An arginine, its long charged side chain rising beside a run of small alanines, marks one end of a helical binding site on a DUF4439 domain-containing protein from Propionibacteriales. A helical minibinder of 70 residues was edited against this site. All structures and binding outcomes described here, however plausible, were computed rather than measured.

Target sequence: MSDREVAGLQEALAGVHAAIWGYGVLTPQLGSDDRSRGESTIELYRELRERLRTLVRARHATPVAGDAGYRLPFQVTGGRSARRLAAYLEDGCAGVFADLVAAATTSSVRTIGADLLADCARRRLEWGADQVAFPGVAHPPGAAPTPTRPASPSASRRVSGAGSRQR

Starting binder: NEEEEKINKLNFQTVKLAIKKLFQSKKMTVETALEAFKHLLKKLPLSPESKKKLKKIFKKKAKEFEKKQQ

A model of the two together, with the target as the first chain:
Amino acid sequence: MSDREVAGLQEALAGVHAAIWGYGVLTPQLGSDDRSRGESTIELYRELRERLRTLVRARHATPVAGDAGYRLPFQVTGGRSARRLAAYLEDGCAGVFADLVAAATTSSVRTIGADLLADCARRRLEWGADQVAFPGVAHPPGAAPTPTRPASPSASRRVSGAGSRQR
Amino acid sequence: NEEEEKINKLNFQTVKLAIKKLFQSKKMTVETALEAFKHLLKKLPLSPESKKKLKKIFKKKAKEFEKKQQ
């Protein structure tokens, strides 16, 4: 039971690491009206990272580290694709926090997971406001940008595999 | 007023999406999902009408989830 909760917290932390990386990629591509929202959100995830690290340590485990780099699910070339990536990240994090709710063996972690789930669900909806319907766009459960090997020396990155998610 | 309706609509859609995510989680139980759901209904500003609709949605999803588990 407690081992499941610690594993859930670690998976949540791994998802937060990926979200921080993803917001770092997308925020410079956002239009001026959205730029501050991207900046606020990455800071919110940094604070959440520290909160999750504390919870993991309180349970006598070592917080998982973030990966060196991640693979994008699609190209980010402007404001519209940046908003789409943000919605993708929040949808993936919502799944991760739903898994945390399921893994929780204490009411405090269950409540934390529920709050984080709702926060991600709200942000996902807000990022997708211009795209009220996402018909035909599927998001795998628990998907966040997947870790990749260090990028090649080239200055640009490319999304590998359309719509594909890797853990 | 319009701002209150916008907030209520967003929170309704937020909780609806949260219910969906809870029941997509492979190891979820109805008891655990219910606790999370009740917490969100208390926390988020929602009209009594919206809460009533969300409770119906939750019951329907929980029933579907239990059938899959059997």

In the starting model, the binder's first helix ran from that arginine, target R122, past target L117 to D91. The following loop lay against target A98, D99, V101 and A102, and the second helix faced target R110, T111, A114, D115 and A118. Each variant was built from and compared with the current lead, initially the starting binder. Edits were carried forward only when a variant outranked the lead.

## Variant 1: position 22

The first edit was L to R at position 22, where the first-helix leucine rested against target V101 and L117. The predicted association was strongly disfavored relative to the current lead. No reliable binding pose emerged, so new contacts could not be assigned. A long, charged side chain was probably a poor match for this nonpolar patch.

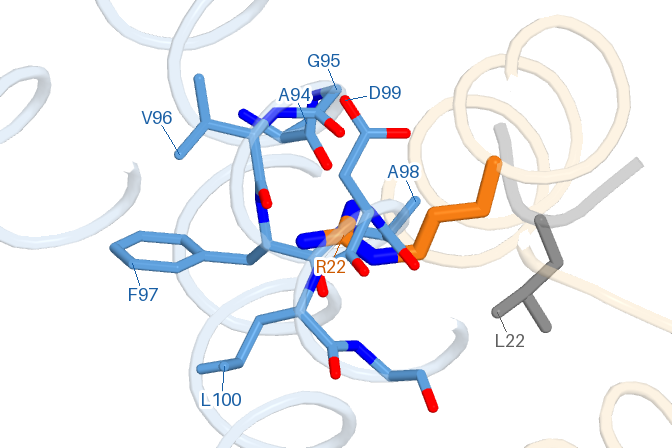
L to R at position 22, laid onto the earlier pose near target A98, D99 and V101, with the old side chain gray, the new one orange and target residues blue. Each close-up shows one of several predicted models, with close polar atoms joined by dashes; the text follows the consensus of the predictions, so the two can differ.

## Variant 2: position 36

A to G at position 36 removed a second-helix methyl group that grazed target V101 and A114. The computed verdict on binding was very unfavorable. Glycine kept only a faint contact with A114. So small a contact change hardly explained the loss, and glycine's tendency to loosen helices may have contributed.

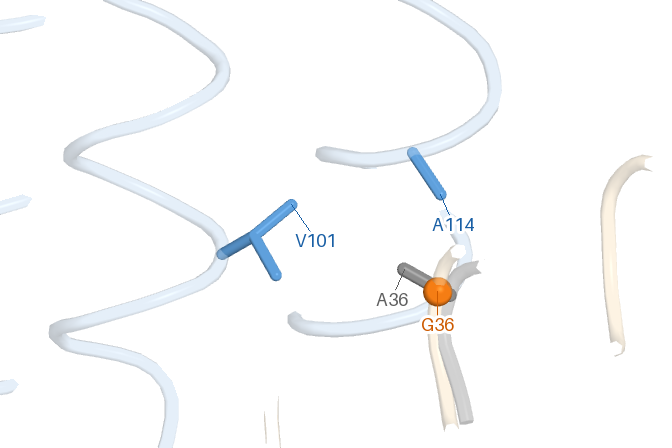
A to G at position 36, with target V101 and A114.

## Variant 3: position 36

A to L at position 36 enlarged the same alanine, which lay just within reach of target V101 and A114. Predicted binding was severely impaired. Leucine pressed against target V101, R110 and A114, but binder L22 and T32 lost their contacts with V101, and binder E35 no longer lay snugly against R110. The larger side chain appeared to gain its contacts at its neighbors' expense.

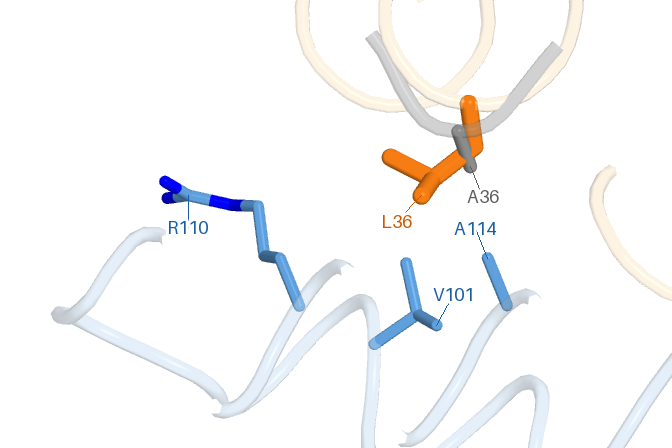
A to L at position 36, with target V101, R110 and A114.

## Variant 4: position 25

S to E at position 25 replaced a loop serine that sat against target A98 and D99 and hydrogen-bonded to the latter. When this edit was modeled, the complex was greatly destabilized. The glutamate brought its negative charge close to D99, and the binder shifted on the target. Trading a hydrogen bond for repulsion was the likely cause.

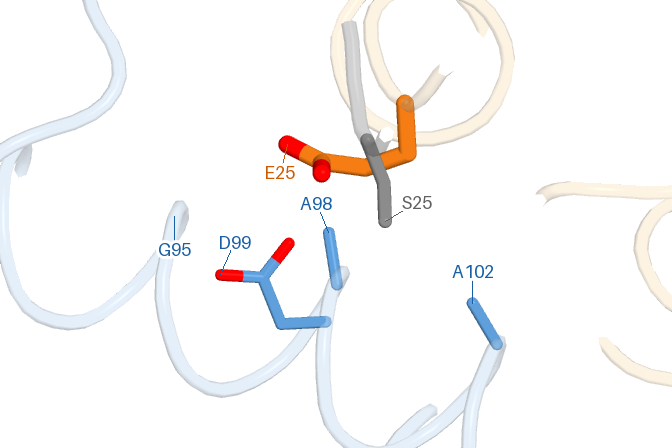
S to E at position 25, with target G95, A98, D99 and A102.

## Variant 5: position 10

L to W at position 10 altered a first-helix leucine that lay against target R122 and L125. Against the current lead, the variant was predicted to lose on binding by a wide margin. Tryptophan contacted target L125, E126 and A129 but left R122. Farther away, binder E35 lost its packing and salt bridge with target R110, suggesting that the bulky ring disturbed the fit across the site.

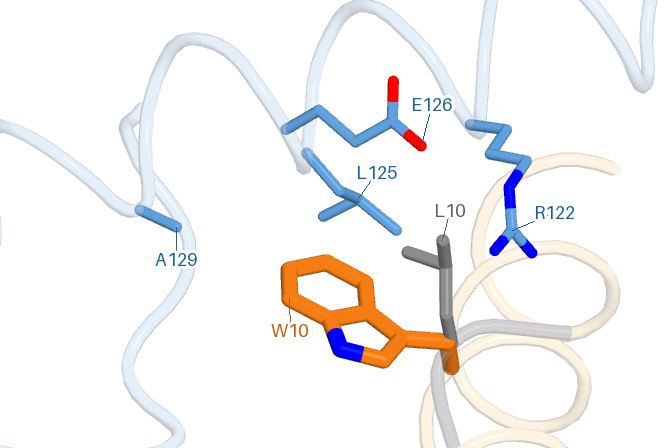
L to W at position 10, with target R122, L125, E126 and A129.

## Variant 6: positions 25 and 27

This variant combined S to Y at position 25 with K to V at position 27, both in the loop. The serine had hydrogen-bonded to target D99 and touched A98, while the lysine only brushed target A102. In the calculation, the pair hurt binding badly. Tyrosine found no lasting contact, valine still brushed A102, and binder L10 parted from target L125. Loss of the D99 interaction was a plausible cause, although the edits were not separated.

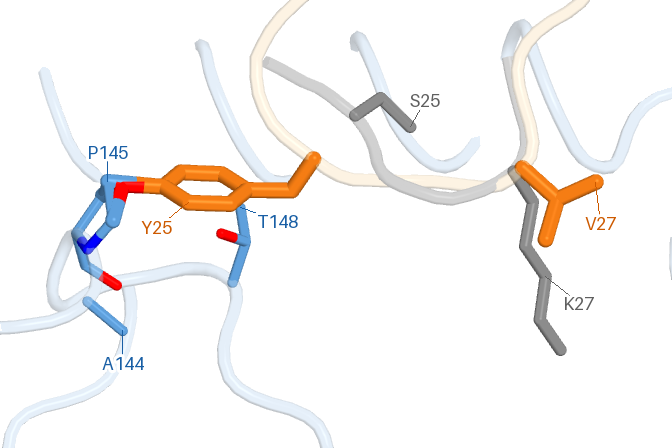
S to Y at position 25 and K to V at position 27, with the old binder laid onto the new pose and target A144, P145 and T148 drawn.

## Variant 7: positions 13 and 35

Q to H at position 13 accompanied E to L at position 35. The first-helix glutamine skimmed target L125, and the second-helix glutamate lay along target R110 in a salt bridge. The modeled association was disfavored relative to the current lead. Histidine remained marginal, leucine touched R110 without pairing with its charge, and binder T32 lost contact with R110. A weaker hold on that arginine may have mattered, but neither edit was tested alone.

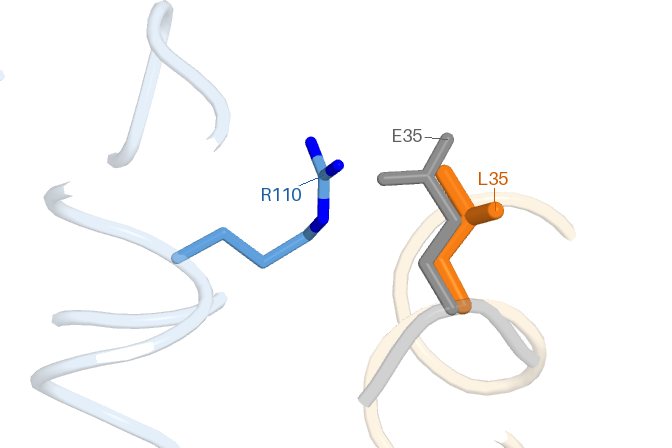
E to L at position 35, with target R110.

## Variant 8: position 10

L to F at position 10 put an aromatic ring in place of the leucine that contacted target R122 and L125. The predicted binding verdict was strongly unfavorable. Phenylalanine made only a glancing contact with L125 and none with R122. Together with the tryptophan result, this suggested that rigid rings fitted poorly here, despite being hydrophobic.

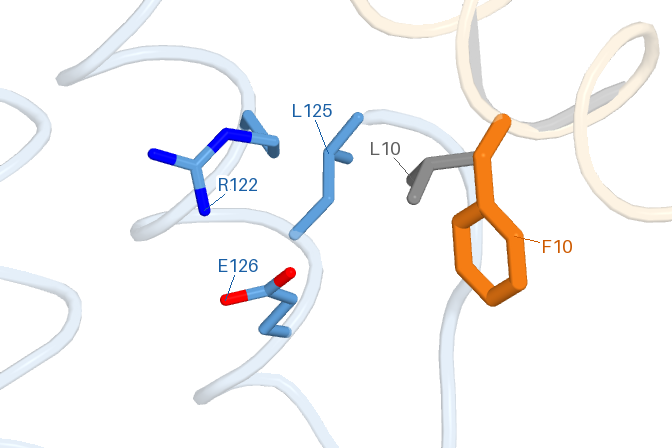
L to F at position 10, with target R122, L125 and E126.

## Variant 9: positions 22 and 39

L to T at position 22 was paired with H to L at position 39. The leucine had covered target V101 and L117, and the second-helix histidine had contacted target T111 and hydrogen-bonded to D115. Computed binding was heavily impaired. Threonine only grazed target A98 and L117, and the new leucine only grazed T111 and A114. Binder L10 and K21 also lost contact with target L125 and L117, respectively. Reduced nonpolar packing and the missing hydrogen bond could each have contributed.

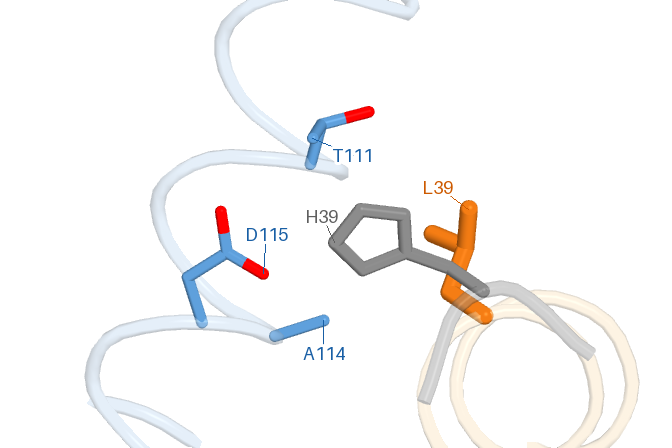
H to L at position 39, with target T111, A114 and D115.

## Variant 10: positions 28 and 61

M to I at position 28 came with K to S at position 61. The loop methionine lay against target V101 and A102, whereas the third-helix lysine had no persistent target contact. When the pair was modeled, the complex was stabilized, and the variant became the current lead with both edits retained. Isoleucine kept only the A102 contact, serine stayed off the target, and binder L22 gained a contact with target A98. The loop region may have settled more closely, but neither edit could be credited individually.

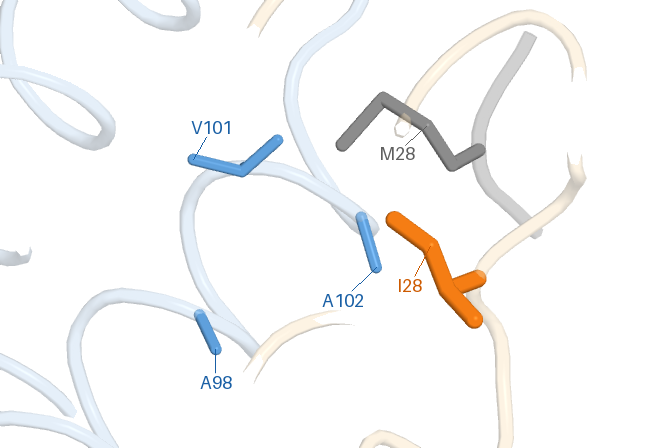
M to I at position 28, with target A98, V101 and A102.

## Variant 11: position 28

I to M at position 28 reversed the loop edit, replacing the isoleucine beside target A102 while keeping binder S61. Against the current lead, the variant was predicted to tie on binding, so I28 stayed. Methionine again reached both V101 and A102. Either nonpolar residue apparently served, which hinted that S61 had a part in the preceding gain, though its lack of target contacts left this unexplained.

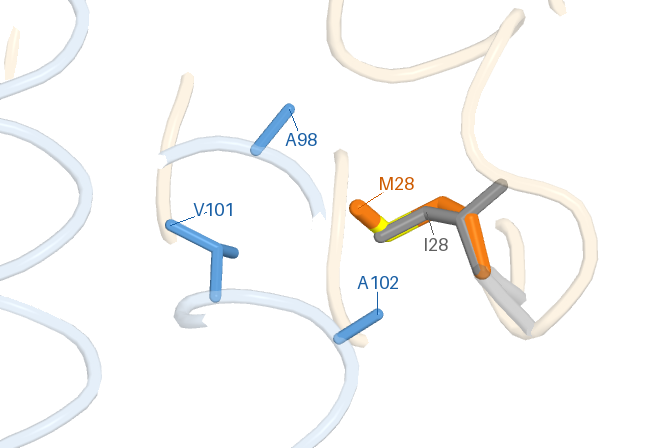
I to M at position 28, with target A98, V101 and A102.

## Variant 12: positions 13 and 24

The edits were Q to W at position 13 and Q to E at position 24, both in the first helix. The former glutamine lightly touched target L125, and the latter made no regular target contact. Together they neither helped nor hurt predicted binding. Tryptophan remained at the fringe of L125, and glutamate stayed clear of the target. Both positions were probably too peripheral for these changes to matter.

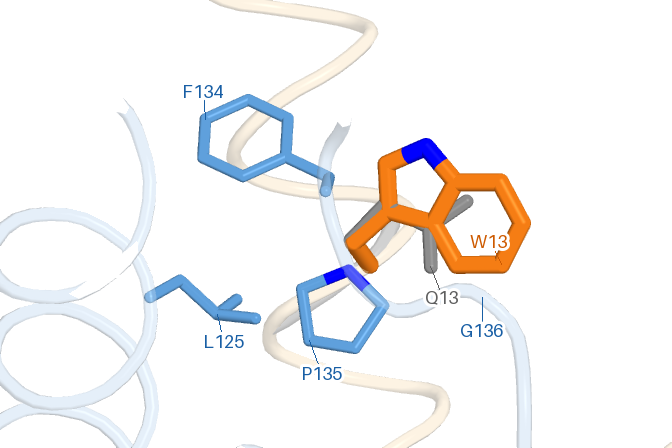
Q to W at position 13, with the old binder laid onto the new pose and target L125, F134, P135 and G136 drawn.

## Variant 13: position 14

T to V at position 14 changed a first-helix threonine that, in the current lead, sat against target A118 and R122. The predicted association was favored, and this variant became the current lead. Valine kept both contacts and added target A121, while binder N11 gained a hydrogen bond to R122. Valine resembles threonine in shape but has a methyl in place of the hydroxyl, which probably suited the alanine surface better.

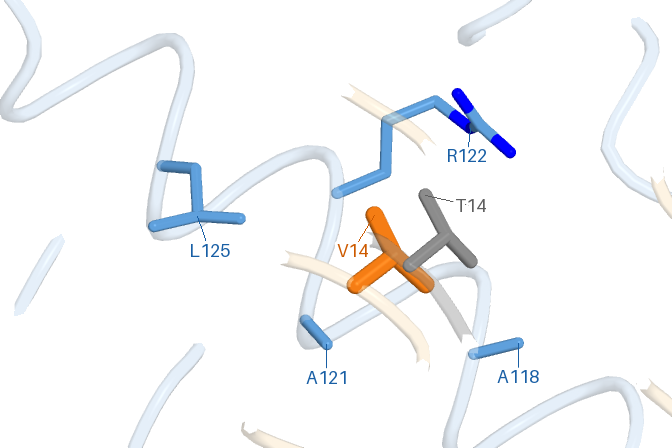
T to V at position 14, with target A118, A121, R122 and L125.

## Variant 14: position 10

L to R at position 10 introduced a charge where the leucine now contacted only target L125. The computed binding verdict was neutral. Arginine formed a salt bridge with target E126 but also lay against the like-charged R122, and binder N11 lost its hydrogen bond to R122. These effects may have canceled. Flexibility could explain why arginine fared better than the rings, although those were tested in an earlier lead.

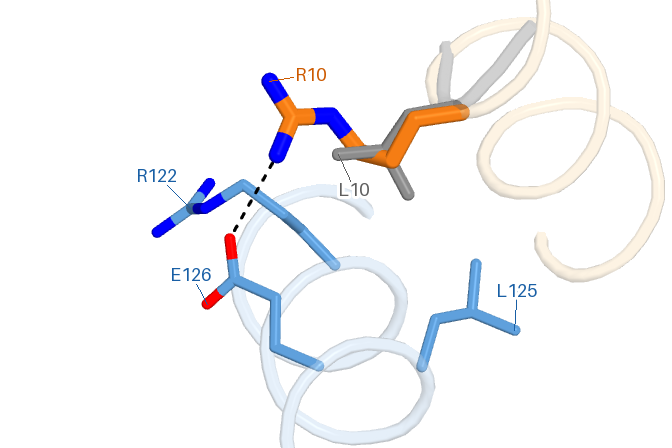
L to R at position 10, with target R122, L125 and E126.

## Variant 15: position 44

L to V at position 44 shortened a leucine in the loop after the second helix that just reached target R122. Predicted binding was essentially unchanged. Valine fell short of the target, and binder L40 lost its contact with target A118. Neither contact seemed to contribute much on its own.

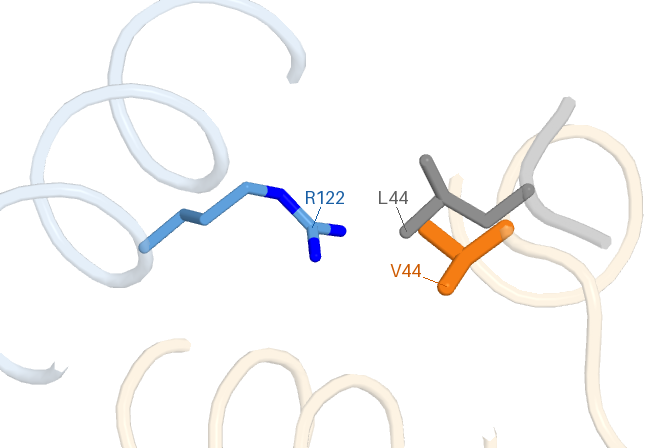
L to V at position 44, with target R122.

## Variant 16: position 36

A to L at position 36 was repeated in the updated lead, where the alanine still grazed target V101 and A114. The modeled complex was again greatly destabilized. Leucine made firmer contact with both, but binder H39 lost target T111, and binder L40 lost target A114 and A118. Different neighbors suffered this time, yet both results pointed to too little room between the second helix and the target.

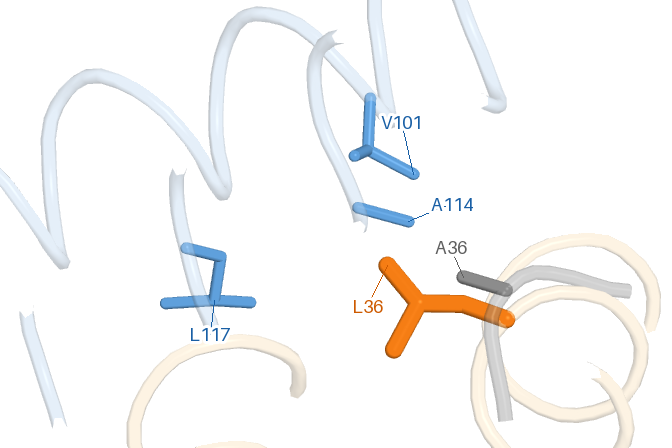
A to L at position 36, with target V101, A114 and L117.

## Variant 17: positions 25 and 26

S to K at position 25 was combined with K to N at position 26. The serine hydrogen-bonded to target D99, which the neighboring loop lysine only skimmed. Against the current lead, the variant was expected to tie on binding. The new lysine lay against D99 in a salt bridge, while asparagine made no lasting contact. Unlike glutamate or tyrosine, lysine preserved a favorable interaction with D99, which probably stood in for the hydrogen bond.

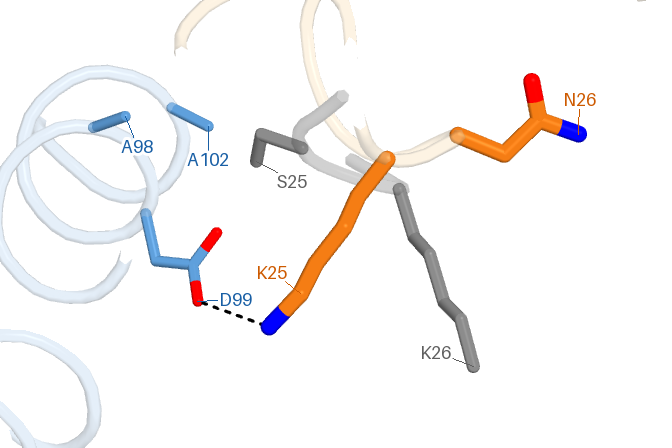
S to K at position 25 and K to N at position 26, with target A98, D99 and A102.

## Variant 18: position 26

K to Q at position 26 removed the charge from the loop residue at the edge of target D99. The edit made no appreciable difference to computed binding. Glutamine kept the same faint contact, suggesting that the lysine had been too loosely engaged for its charge to count.

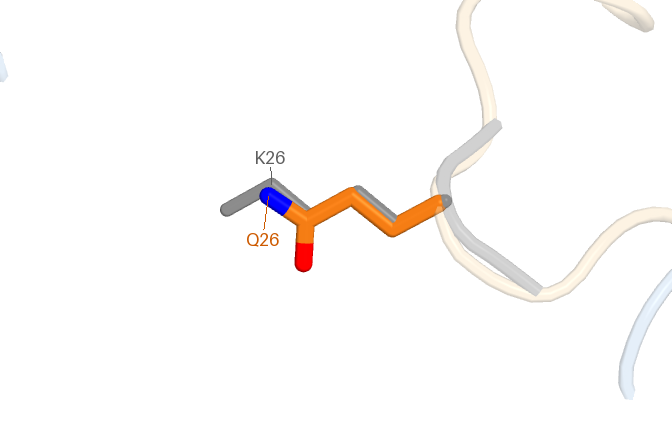
K to Q at position 26, with no target residue close enough to be drawn.

## Variant 19: position 35

E to K at position 35 reversed the charge of a glutamate that, in the current lead, lay along target R110 without a salt bridge. The predicted association was on par with the lead. Lysine kept the contact despite the nearby like charge. With no salt bridge to lose, contact along the side chain may have sufficed, a different situation from the earlier leucine edit.

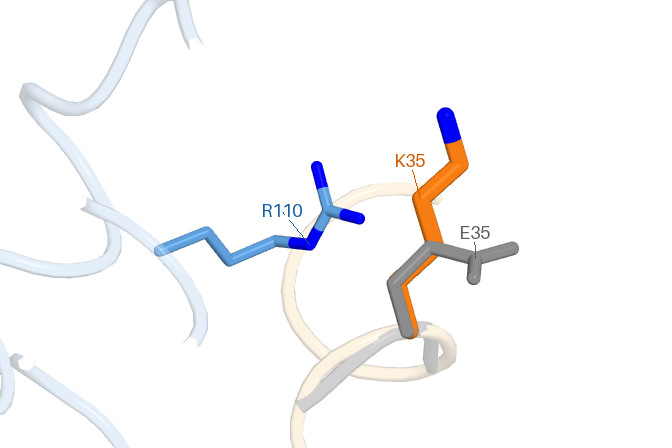
E to K at position 35, with target R110.

## The final design and the site's preferences

The best design was variant 13, carrying T to V at position 14, M to I at position 28 and K to S at position 61. Its predicted binding was far better than that of the starting binder, and its interface was modeled with confidence.

Final binder: NEEEEKINKLNFQVVKLAIKKLFQSKKITVETALEAFKHLLKKLPLSPESKKKLKKIFKKSAKEFEKKQQ

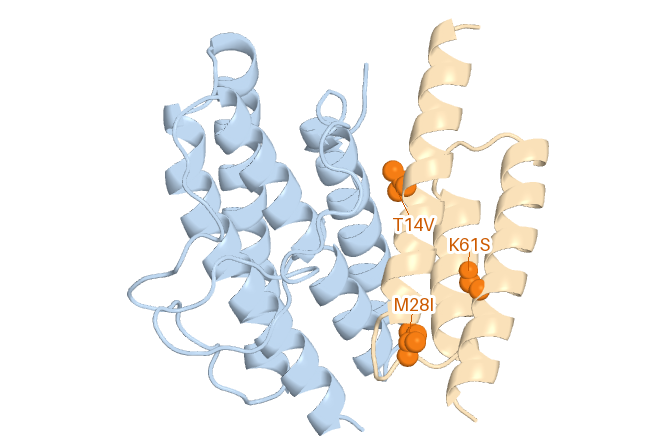
The whole final complex, with the target pale blue, the binder pale orange and side chains that differ from the start shown as orange spheres.

The predictions favored closely fitted nonpolar side chains at the center of the site: binder V14 against target A118, A121 and R122, binder L22 against target A98, V101 and L117, and either isoleucine or methionine at position 28 beside target A102. Binder L17, A18, T32 and L40 completed this surface but were never edited.

Around that center, the models favored partners for the target's aspartates. Serine or lysine at position 25 served D99, binder H39 and K43 engaged D115, and binder K21 paired with D91. Of the last three, only H39 was varied, and never alone. Binder N11, also unedited, hydrogen-bonded to target R122. Position 10 accepted leucine or arginine, while peripheral positions 13, 24, 26 and 44 tolerated some change, as did position 35 in the final lead.

The predictions argued against arginine at position 22, an acid facing target D99, aromatic rings at position 10, and either glycine or leucine in place of the small alanine at position 36.